# Editing an antibody against a phage tail assembly chaperone

A phenylalanine near the end of a helix was the landmark of this site, with a hydrophobic patch on one side and a positively charged stretch on the other. It belonged to the target, a phage tail assembly chaperone from Nitrosomonas, possibly one domain of the full protein. Every structure and binding outcome described here was predicted by computer, and none was measured.

The target sequence: MFKIEQQKTVIWPVPVSIPRDGGRITRSTFDAEFELLPQNEFTAIYQQDGGNDEDLLRRVLVGWQGVADPDGDPFDYSEERRELLIGIPYVRTALVSAYLDCSFGKAAARKN

The starting antibody Fv: VH: EVQLEQSGAELMKPGASVKISCKATGYTFTDDFIEWIKQRPGHSLEWIGEIDPEDGDTYYNEKVKGKVTFTADASSNTAYMQLSSLTSEDSAVYYCARGQSALEYWGQGTTLTVSS VL: DIELTQSPATLSVTPGDSVSLSCRASQSVDFPLHWYQQKSHESPRLLIKYAQFSMSGIPSRFSGSGSGTDFTLSINSVETEDFGVYFCQQSGSSSWTFGGGTKLDIK

Predicted starting complex, target first:
């Protein structure tokens, strides 16, 4: 009997450097749920110049925990809210950096 | 703020052993591997290997097997590299570093001089 | 081991020039190819990870490109603080390696 397996997801910490008045930085961390792409699909997203980070995150960011809106209320994951979150440059940068480490870091790269 | 602070310079004689420390602050020490890097004067960087501070698991570059031993002490947030049977080829700056794949955080380096 | 060959060994330029530094791998590295800057008597500083992704706080004049075996670090309009040695590094195999470096000198 052939059984189709669900694609695995990984819960991964996302450290965010939040810019503040006067050039100060606040650091905060939330957990993202990432769906890891096959190598060829990841490559296809980044074969073209710039503007592809949002396309990556639309494909791989499938959940999160520990995010609040400006009023401090829980900002639960939805695809619509994902668009709002990834539209914030410092959040988008943090998410891409976290995904790269999750997908290509020690757990993915080591063969020993 | 993540910081890696290494022990001070060492002047050693051939055949001796030395232990270099790397104290980590600003993150949970057991969350990431510590990498060790060698740089001889006028040469490129050479990856020596790594230790997982969570369980003490290690991986060494094959070129340094038998020369180097890594340890870690979670209670002091400190990783160690011991070099044995020192020769002049061991004279270098040694770095500890941290990162998942790319090395984002580096210690200040420890200069080891081996001379007769 | 994957050998990384950097060229040229030295670049002498005037501030304001644009330059490209090459890193060629002996076999495919895919994405885990990273770039560092090292100034005299300092630790290396990570500039770009995974070929093209700049670290926070790195000036926009630095960019990375390439895939497979051929990678490039570009610096548009070099500034005086950019002089130093640049290394590429791969982490796509069990044994990590660095290139020999490119020294960026003031002309």
């Amino acid at each position: 009997m052939f059984k189709i397996e669900q694609q695995k997801t990984v819960i991964w910490p996302v450290p965010v450097s939040i810019p503040r008045d006067g050039g100060r930085i606040t650091r905060s961390t939330f957990d993202a749920e990432f769906e890891l792409l096959p190598q060829n699909e990841f490559t296809a997203i980044y074969q073209q110049d710039g503007g592809n980070d949002e396309d990556l995150l639309r494909r791989v960011l499938v959940g999160w925990q520990g995010v609040a809106d400006p009023d401090g209320d829980p900002f639960d994951y939805s695809e619509e809210r994902r668009e709002l979150l990834i539209g914030i440059p410092y959040v988008r940068t943090a998410l891409v950096s976290a995904y790269l480490d999750c997908s290509f870091g020690k757990a993915a790269a080591r063969k020993n | 703020e993540v910081q890696l602070e290494q022990s001070g310079a060492e002047l050693m004689k051939p055949g001796a052993s030395v232990k270099i420390s790397c104290k980590a602050t600003g993150y949970t020490f057991t969350d990431d591997f510590i990498e060790w890097i060698k740089q001889r004067p006028g040469h490129s960087l050479e990856w020596i290997g790594e230790i997982d501070p969570e369980d003490g698991d290690t991986y060494y570059n094959e070129k340094v097997k038998g020369k180097v031993t890594f340890t870690a002490d979670a209670s002091s947030n400190t990783a160690y590299m011991q070099l044995s049977s020192l020769t002049s080829e061991d004279s270098a700056v040694y770095y500890c570093a941290r990162g998942q794949s790319a090395l984002e955080y580096w210690g200040q380096g420890t200069t080891l001089t081996v001379s007769s | 081991d994957i050998e990384l060959t950097q060229s040229p060994a030295t670049l002498s330029v005037t501030p304001g020039d644009s330059v490209s530094l090459s890193c060629r791998a002996s076999q495919s590295v895919d994405f885990p190819l990273h770039w560092y800057q090292q100034k005299s008597h300092e630790s290396p500083r990570l500039l770009i990870k995974y070929a093209q992704f700049s670290m926070s706080g790195i000036p926009s004049r630095f960019s990375g490109s390439g895939s497979g075996t051929d990678f490039t670090l570009s610096i548009n309009s070099v500034e005086t603080e950019d002089f130093g040695v640049y290394f590429c590094q791969q982490s796509g195999s069990s044994s990590w390696t660095f290139g020999g470096g490119t020294k960026l000198d003031i002309k």

Numbering is sequential along each chain. Antibody residues are marked VH or VL, and unmarked residues belong to the target. The landmark, Phe104, lay under the VL loops along with Phe42, Tyr46 and Leu100, while VH glutamates paired with Lys106 and Arg110. Each variant was built on the best design so far, called the baseline.

## VH Phe33Leu, VL Tyr50Asp and VL Phe53Ile

VH Phe33 rested on Lys106. VL Tyr50 packed against Leu100 and Phe104 and hydrogen-bonded to Asp101, while VL Phe53 covered Tyr46, Val96 and Leu100. With these edits, predicted binding fell sharply.

No reliable pose emerged. Losing the aromatic rings and placing a carboxylate near Asp101 could both have hurt.

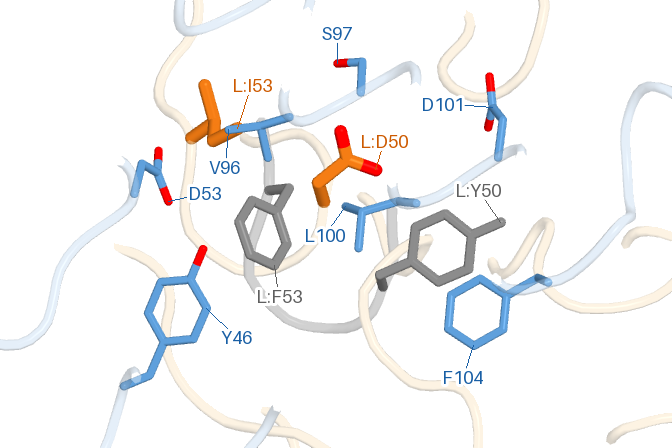
VL Phe53Ile and VL Tyr50Asp near Tyr46, Leu100, Asp101 and Phe104, with old side chains gray, new ones orange and target residues blue. Here and below, any dashes link polar atoms that lie close in one sampled model; the text counts only contacts that most of the models share.

## VH Phe33Tyr, VL Phe31Tyr and VL Phe53Leu

VL Phe31 lay against Gln39, Phe42, Thr43 and Phe104, with VH Phe33 and VL Phe53 placed as before. For this variant, expected binding was on par with the baseline's.

VL Tyr31 kept Phe42 and Phe104, VL Leu53 shifted to Ser97, and VH Tyr33 had no lasting contact. These fairly conservative edits seemed tolerable together, though gains and losses may have cancelled. None was kept.

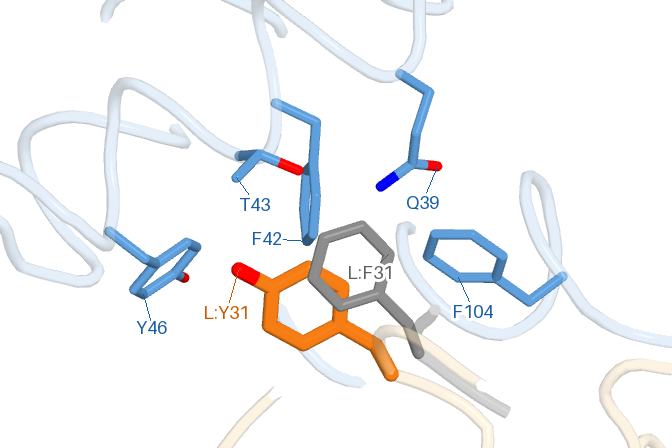
VL Phe31Tyr beside Gln39, Phe42, Thr43 and Phe104.

## VH Phe29Tyr, VH Tyr59Leu and VL Phe31Tyr

VH Phe29 had no steady partner, VH Tyr59 leaned on Asn112, and VL Phe31 lay between Gln39, Phe42, Thr43 and Phe104. Carrying these edits, the antibody was predicted to attach more firmly, and it became the baseline.

VL Tyr31 retained Phe42 and Phe104 and hydrogen-bonded to Thr43. VH Tyr29 reached Pro15, VH Leu59 came off the target, and VH Phe33 picked up Arg110. Tyrosine plausibly suited a hydrophobic patch with a polar rim, but the same edit had appeared in the preceding variant without a net gain, so the credit remained shared.

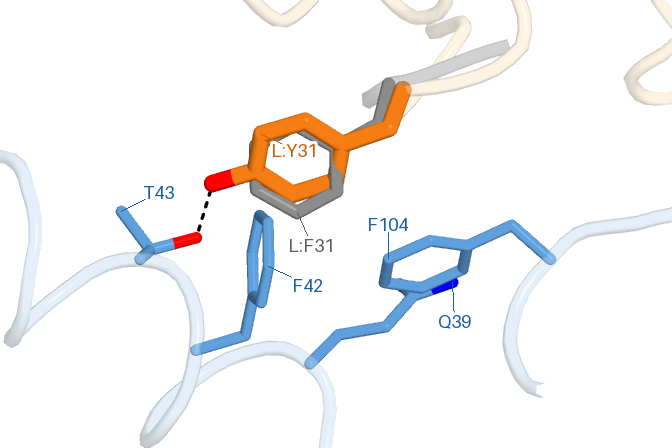
VL Phe31Tyr with Phe42, Thr43 and Phe104.

## VH Tyr29Arg, VH Asp52Tyr and VL Lys49Arg

VH Tyr29 sat on Pro15, and VH Asp52 had no regular contact. VL Lys49, a framework residue, packed and hydrogen-bonded with Ser97 and formed a salt bridge to Asp101. Relative to the baseline, the modelled edits seemed to disfavor complex formation and were dropped.

VH Arg29 landed near the like charge of Lys111, VH Tyr52 only brushed Arg110 and Lys111, and VL Arg49 merely grazed Ser97. Adding positive charge and removing negative charge near the target's basic tail probably contributed.

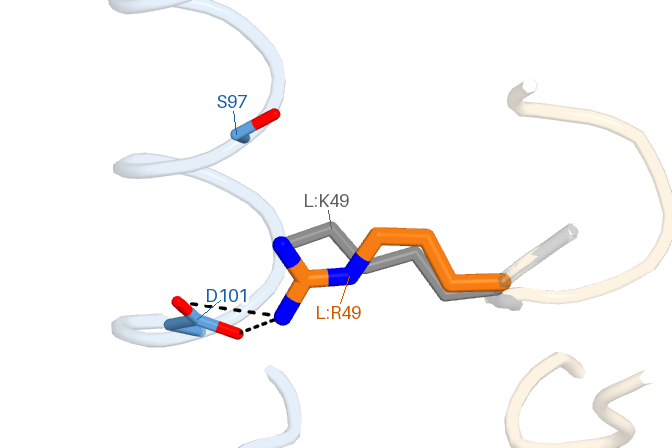
VL Lys49Arg near Ser97 and Asp101.

## VH Glu35Trp, VH Ser101Asn and VL Lys49Met

VH Glu35 lightly touched Lys106, VH Ser101 lay on Gly105, and VL Lys49 engaged Ser97 and Asp101. In this variant, predicted recognition of the target was far poorer.

The complex had no dependable pose. A bulky ring replacing the acid near Lys106 and the loss of the lysine's amino group were both reasonable suspects.

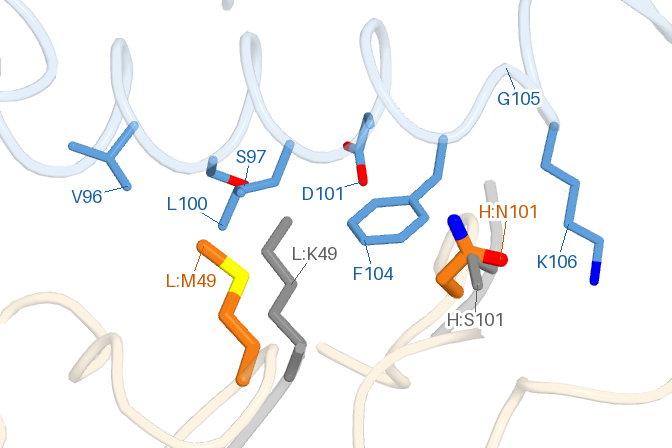
VH Ser101Asn and VL Lys49Met near Ser97, Asp101, Gly105 and Lys106.

## VH Asp52Tyr, VL Tyr50Pro and VL Phe53Ile

VH Asp52 was free of the target. VL Tyr50 engaged Leu100, Asp101 and Phe104, and VL Phe53 spanned Phe42, Tyr46, Val96 and Leu100. Carrying these edits, the antibody was severely impaired in computed binding.

Its placement was uncertain. Proline offers neither an aromatic face nor a hydroxyl, and it may also have distorted CDR-L2.

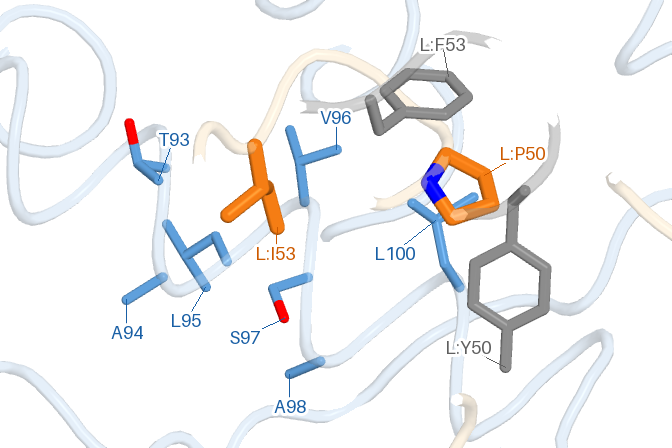
VL Phe53Ile and VL Tyr50Pro, overlaid on the earlier design's pose, near Val96, Ser97 and Leu100.

## VL Gln52Met

VL Gln52 only skimmed Tyr46. With methionine there, predicted binding went up, and the edit joined the baseline.

VL Met52 packed against Phe42 and Tyr46. Its flexible, nonpolar side chain likely fitted those rings better than an amide did, and because the edit came alone, the gain belonged to it. VL Lys49 meanwhile lost its packing on Ser97 and its salt bridge to Asp101, suggesting that the bridge was dispensable.

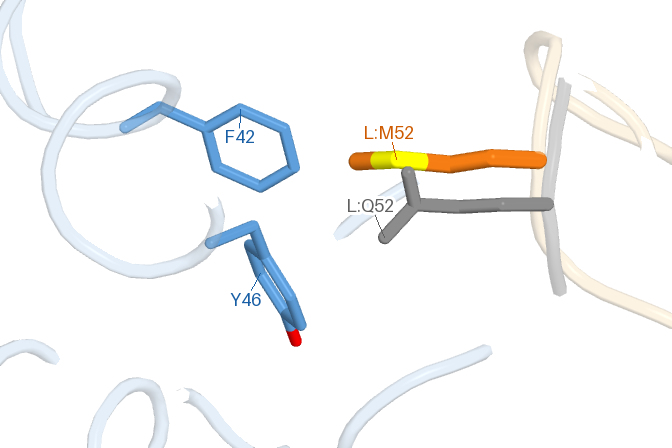
VL Gln52Met beside Phe42 and Tyr46.

## VH Tyr27Glu, VL Tyr31Trp and VL Tyr50His

VH Tyr27 lay against Arg27. VL Tyr31 touched Gln39, Phe42 and Phe104 and bonded to Thr43, while VL Tyr50 held Leu100, Phe104 and Asp101. For this variant, expected binding was weaker than the baseline's.

VH Glu27 did not engage Arg27 despite its opposite charge. VL Trp31 kept the Thr43 bond but moved toward Tyr46 and off Phe104. VL His50 retained its packing without the Asp101 bond. Any of these losses could have outweighed the new bonds from VH Ser101 to Asp101 and from VL Lys49 to the backbone of Ser97.

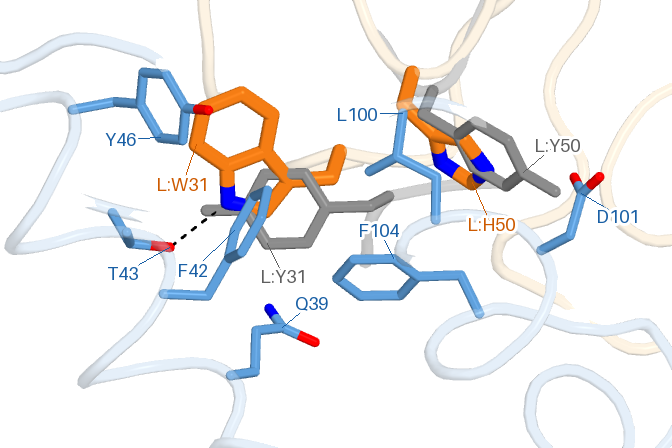
VL Tyr31Trp and VL Tyr50His among Phe42, Thr43, Tyr46, Asp101 and Phe104.

## VH Tyr27Ser, VL Tyr31Trp and VL Phe53Ile

VH Tyr27 and VL Tyr31 had those same partners, and VL Phe53 covered Phe42, Tyr46, Val96 and Leu100. Carrying these edits, the antibody was predicted to attach less firmly.

VH Ser27 left Arg27, and VL Trp31 packed on Phe42, Tyr46 and Phe104 without bonding to Thr43. VL Ile53 only grazed Val96, Ser97 and Leu100. VL Tyr50 also lost Phe104 and VL Met52 lost Tyr46, so the hydrophobic cluster appeared to loosen, even as the VL Lys49 salt bridge returned.

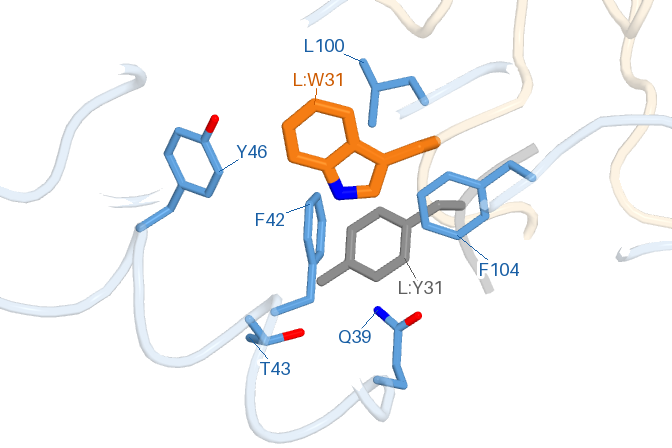
VL Tyr31Trp near Phe42, Thr43, Tyr46 and Phe104.

## VL Pro32Ser

VL Pro32 made glancing contact with Phe104. Relative to the baseline, the modelled edit seemed to leave complex formation unaffected, and it was set aside.

Serine touched Phe104 just as lightly. Neighboring contacts shifted, but this side chain apparently contributed little directly.

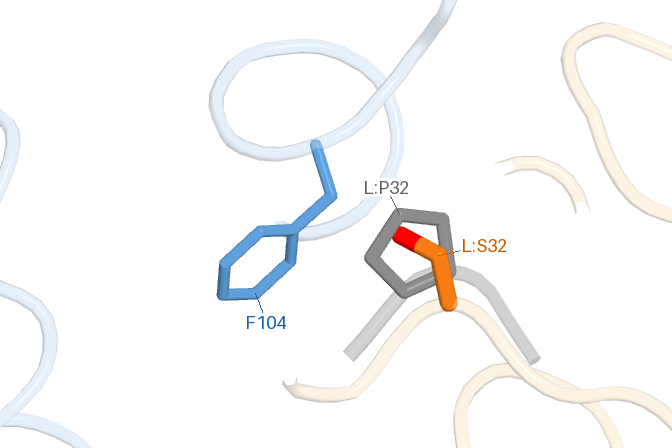
VL Pro32Ser beside Phe104.

## VH Gln100Ala

VH Gln100, in CDR-H3, rested on Asp101. In this variant, predicted recognition was intact but no better, so the baseline stood.

Alanine still touched Asp101, and its backbone hydrogen-bonded to the backbone of Lys106. That bond needs no particular side chain, and the glutamine's amide seemed unnecessary.

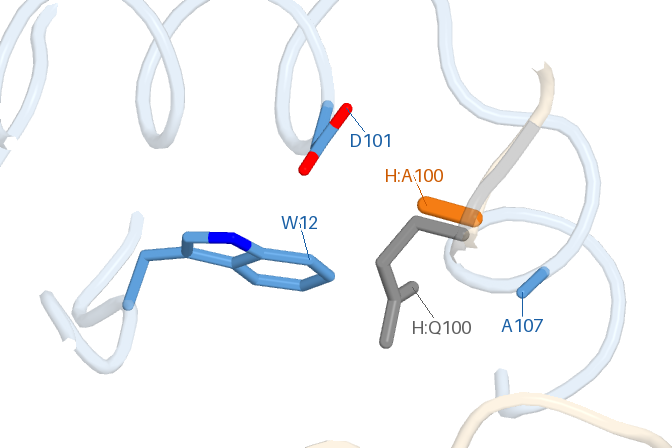
VH Gln100Ala with Trp12, Asp101 and Ala107.

## VH Tyr29Phe, VH Leu59Tyr and VL Tyr50Asn

VH Tyr29 touched Pro15, VH Leu59 brushed Lys106, and VL Tyr50 engaged Leu100, Phe104 and Asp101. Carrying these edits, the antibody was greatly impaired in computed binding.

No convincing pose formed. Both VH edits restored residues that the starting design had accommodated, so suspicion fell mainly on VL Asn50, which was probably too small and polar to replace the ring.

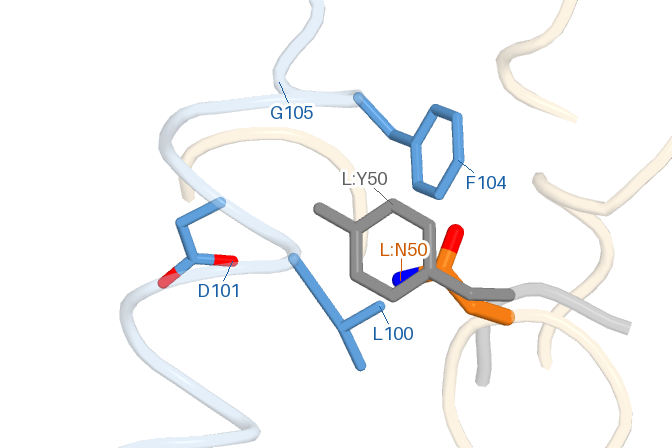
VL Tyr50Asn near Leu100, Asp101 and Phe104.

## VH Ser101Thr, VL Pro32Ser and VL Ser94Val

VH Ser101 now only skirted Phe104, Gly105 and Lys106. VL Pro32 grazed Phe104, and VL Ser94 made a backbone hydrogen bond with Lys106. With these edits, predicted binding rose, and all were carried forward.

VH Thr101 packed on Gly105, where its extra methyl group may have filled the room that glycine leaves. VL Ser32 still grazed Phe104, VL Val94 had no steady partner, and VL Asp30 lost a hydrogen bond to Gln39. Since VL Pro32Ser had been neutral alone, the other edits or the combination likely mattered, though the contacts explained the gain only partly.

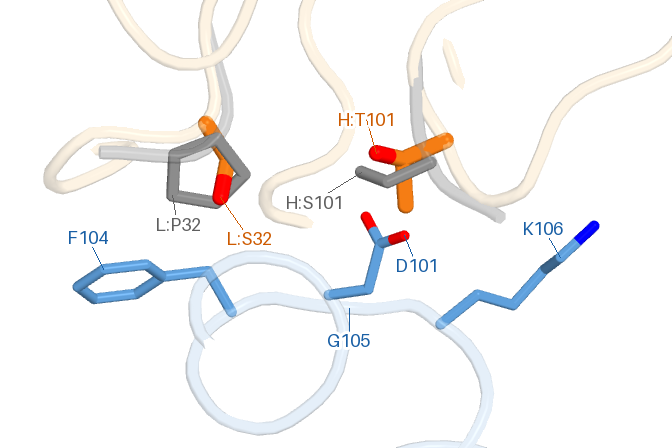
VH Ser101Thr and VL Pro32Ser near Phe104, Gly105 and Lys106.

## VH Asp57Ser, VL Tyr31Asp and VL Tyr50Val

VH Asp57 had no stable contact. VL Tyr31 and VL Tyr50 both packed on Phe104 and bonded to Thr43 and Asp101, respectively. For this variant, expected binding was much weaker than the baseline's.

VH Ser57 stayed clear of the target. VL Asp31 bonded to Gln39 but gave up the aromatic packing, and VL Val50 kept Leu100 and Phe104 without the Asp101 bond. VL Met52 also lost Phe42. New VH contacts with Arg27 and Trp12 apparently could not offset the thinner hydrophobic center.

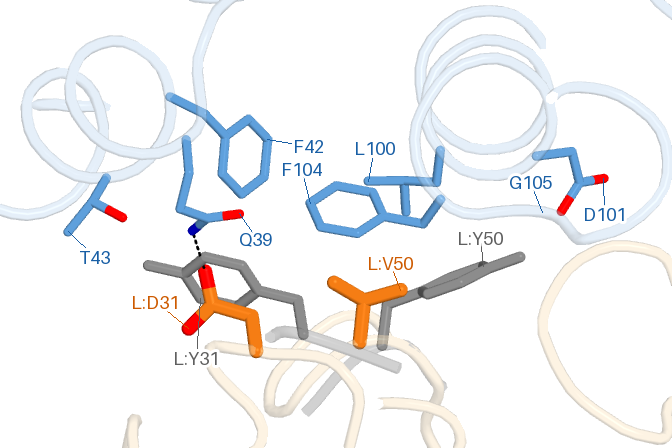
VL Tyr31Asp and VL Tyr50Val among Gln39, Phe42, Leu100, Asp101 and Phe104.

## VH Gly26Ser

VH Gly26 had no persistent target contact. Carrying serine there, the antibody was predicted to attach about as firmly, and the edit was not kept.

Serine likewise found no partner. Neighboring VH Tyr27 lost Arg27 at no clear cost, suggesting that this contact was peripheral.

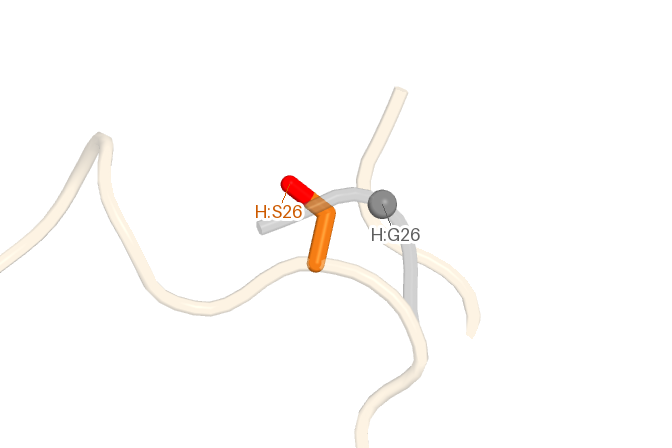
VH Gly26Ser, with no target residue near enough to be drawn.

## VL Lys49Tyr

VL Lys49 hydrogen-bonded to Ser97. Relative to the baseline, the modelled edit seemed to strongly disfavor complex formation.

Tyrosine kept that bond and added packing on Leu100, while VH Tyr27 again lost Arg27. These contacts did not explain the drop. The slender lysine may have fitted better, or its charge may have helped near Asp101 even without a salt bridge.

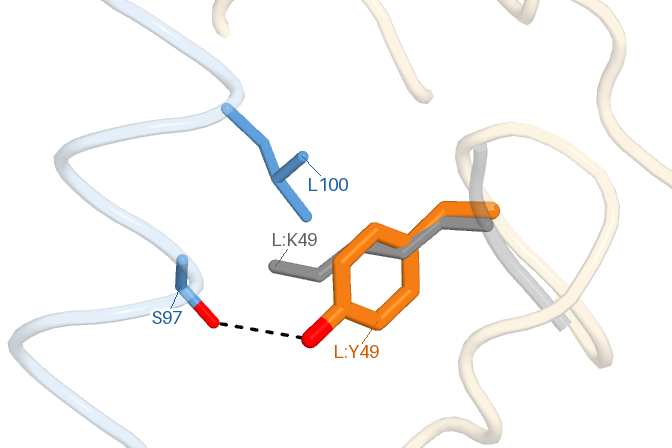
VL Lys49Tyr beside Ser97 and Leu100.

## VH Phe33Tyr, VL Asp30Ser and VL Phe53Val

VH Phe33 brushed Lys106, VL Asp30 rested on Gln39, and VL Phe53 spanned Phe42, Tyr46, Val96 and Leu100. In this variant, predicted recognition was far poorer.

No trustworthy pose was found. VH Tyr33 had been tolerated earlier alongside VL Leu53, which cast suspicion on the short, branched valine, although VL Ser30 could not be excluded.

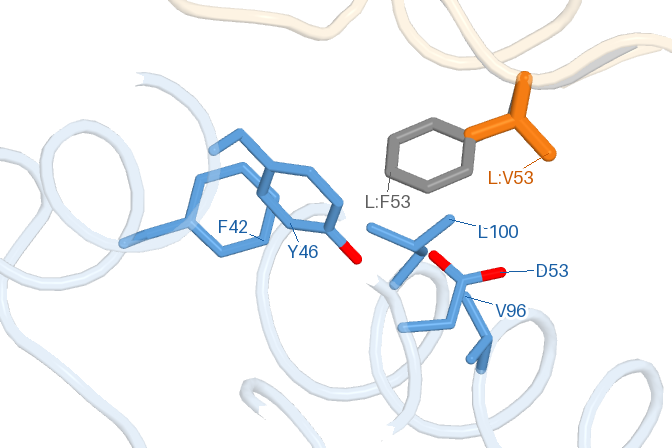
VL Phe53Val, overlaid on the earlier design's pose, near Phe42, Tyr46, Val96 and Leu100.

## The best design and what the target wants

The best design carried VH Phe29Tyr, Tyr59Leu and Ser101Thr, together with VL Phe31Tyr, Pro32Ser, Gln52Met and Ser94Val. Its predicted binding was far better than the starting design's, and its modelled interface was moderately confident.

Its sequence: VH: EVQLEQSGAELMKPGASVKISCKATGYTYTDDFIEWIKQRPGHSLEWIGEIDPEDGDTLYNEKVKGKVTFTADASSNTAYMQLSSLTSEDSAVYYCARGQTALEYWGQGTTLTVSS VL: DIELTQSPATLSVTPGDSVSLSCRASQSVDYSLHWYQQKSHESPRLLIKYAMFSMSGIPSRFSGSGSGTDFTLSINSVETEDFGVYFCQQSGSVSWTFGGGTKLDIK

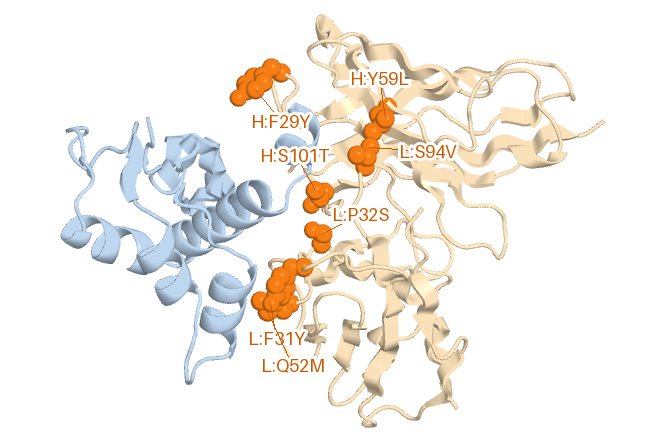
The whole final complex, with the target pale blue, the antibody pale orange and side chains that differ from the start as orange spheres.

The predictions favored broad nonpolar coverage of Phe42, Tyr46, Val96, Leu100 and Phe104. Tyrosines at VL 31 and VL 50 supplied rings for this patch and hydroxyls for Thr43 and Asp101. Methionine at VL 52 gave the one isolated improvement, and phenylalanine at VL 53 spanned the patch, with leucine tolerated in one combination.

Around that center, the favored design kept lysine at VL 49 by Ser97 and threonine at VH 101 against Gly105. VH Glu35 and VH Glu50 paired with Lys106, while VL Trp96 packed against it. VH 26, VH 100 and VL 32 each accepted a small residue with little predicted effect.

The predictions argued against tyrosine at VL 49. On evidence from combined edits, they also disfavored replacing VL Tyr50, putting tryptophan or aspartate at VL 31, putting isoleucine or valine at VL 53, and adding positive charge near the target's basic tail.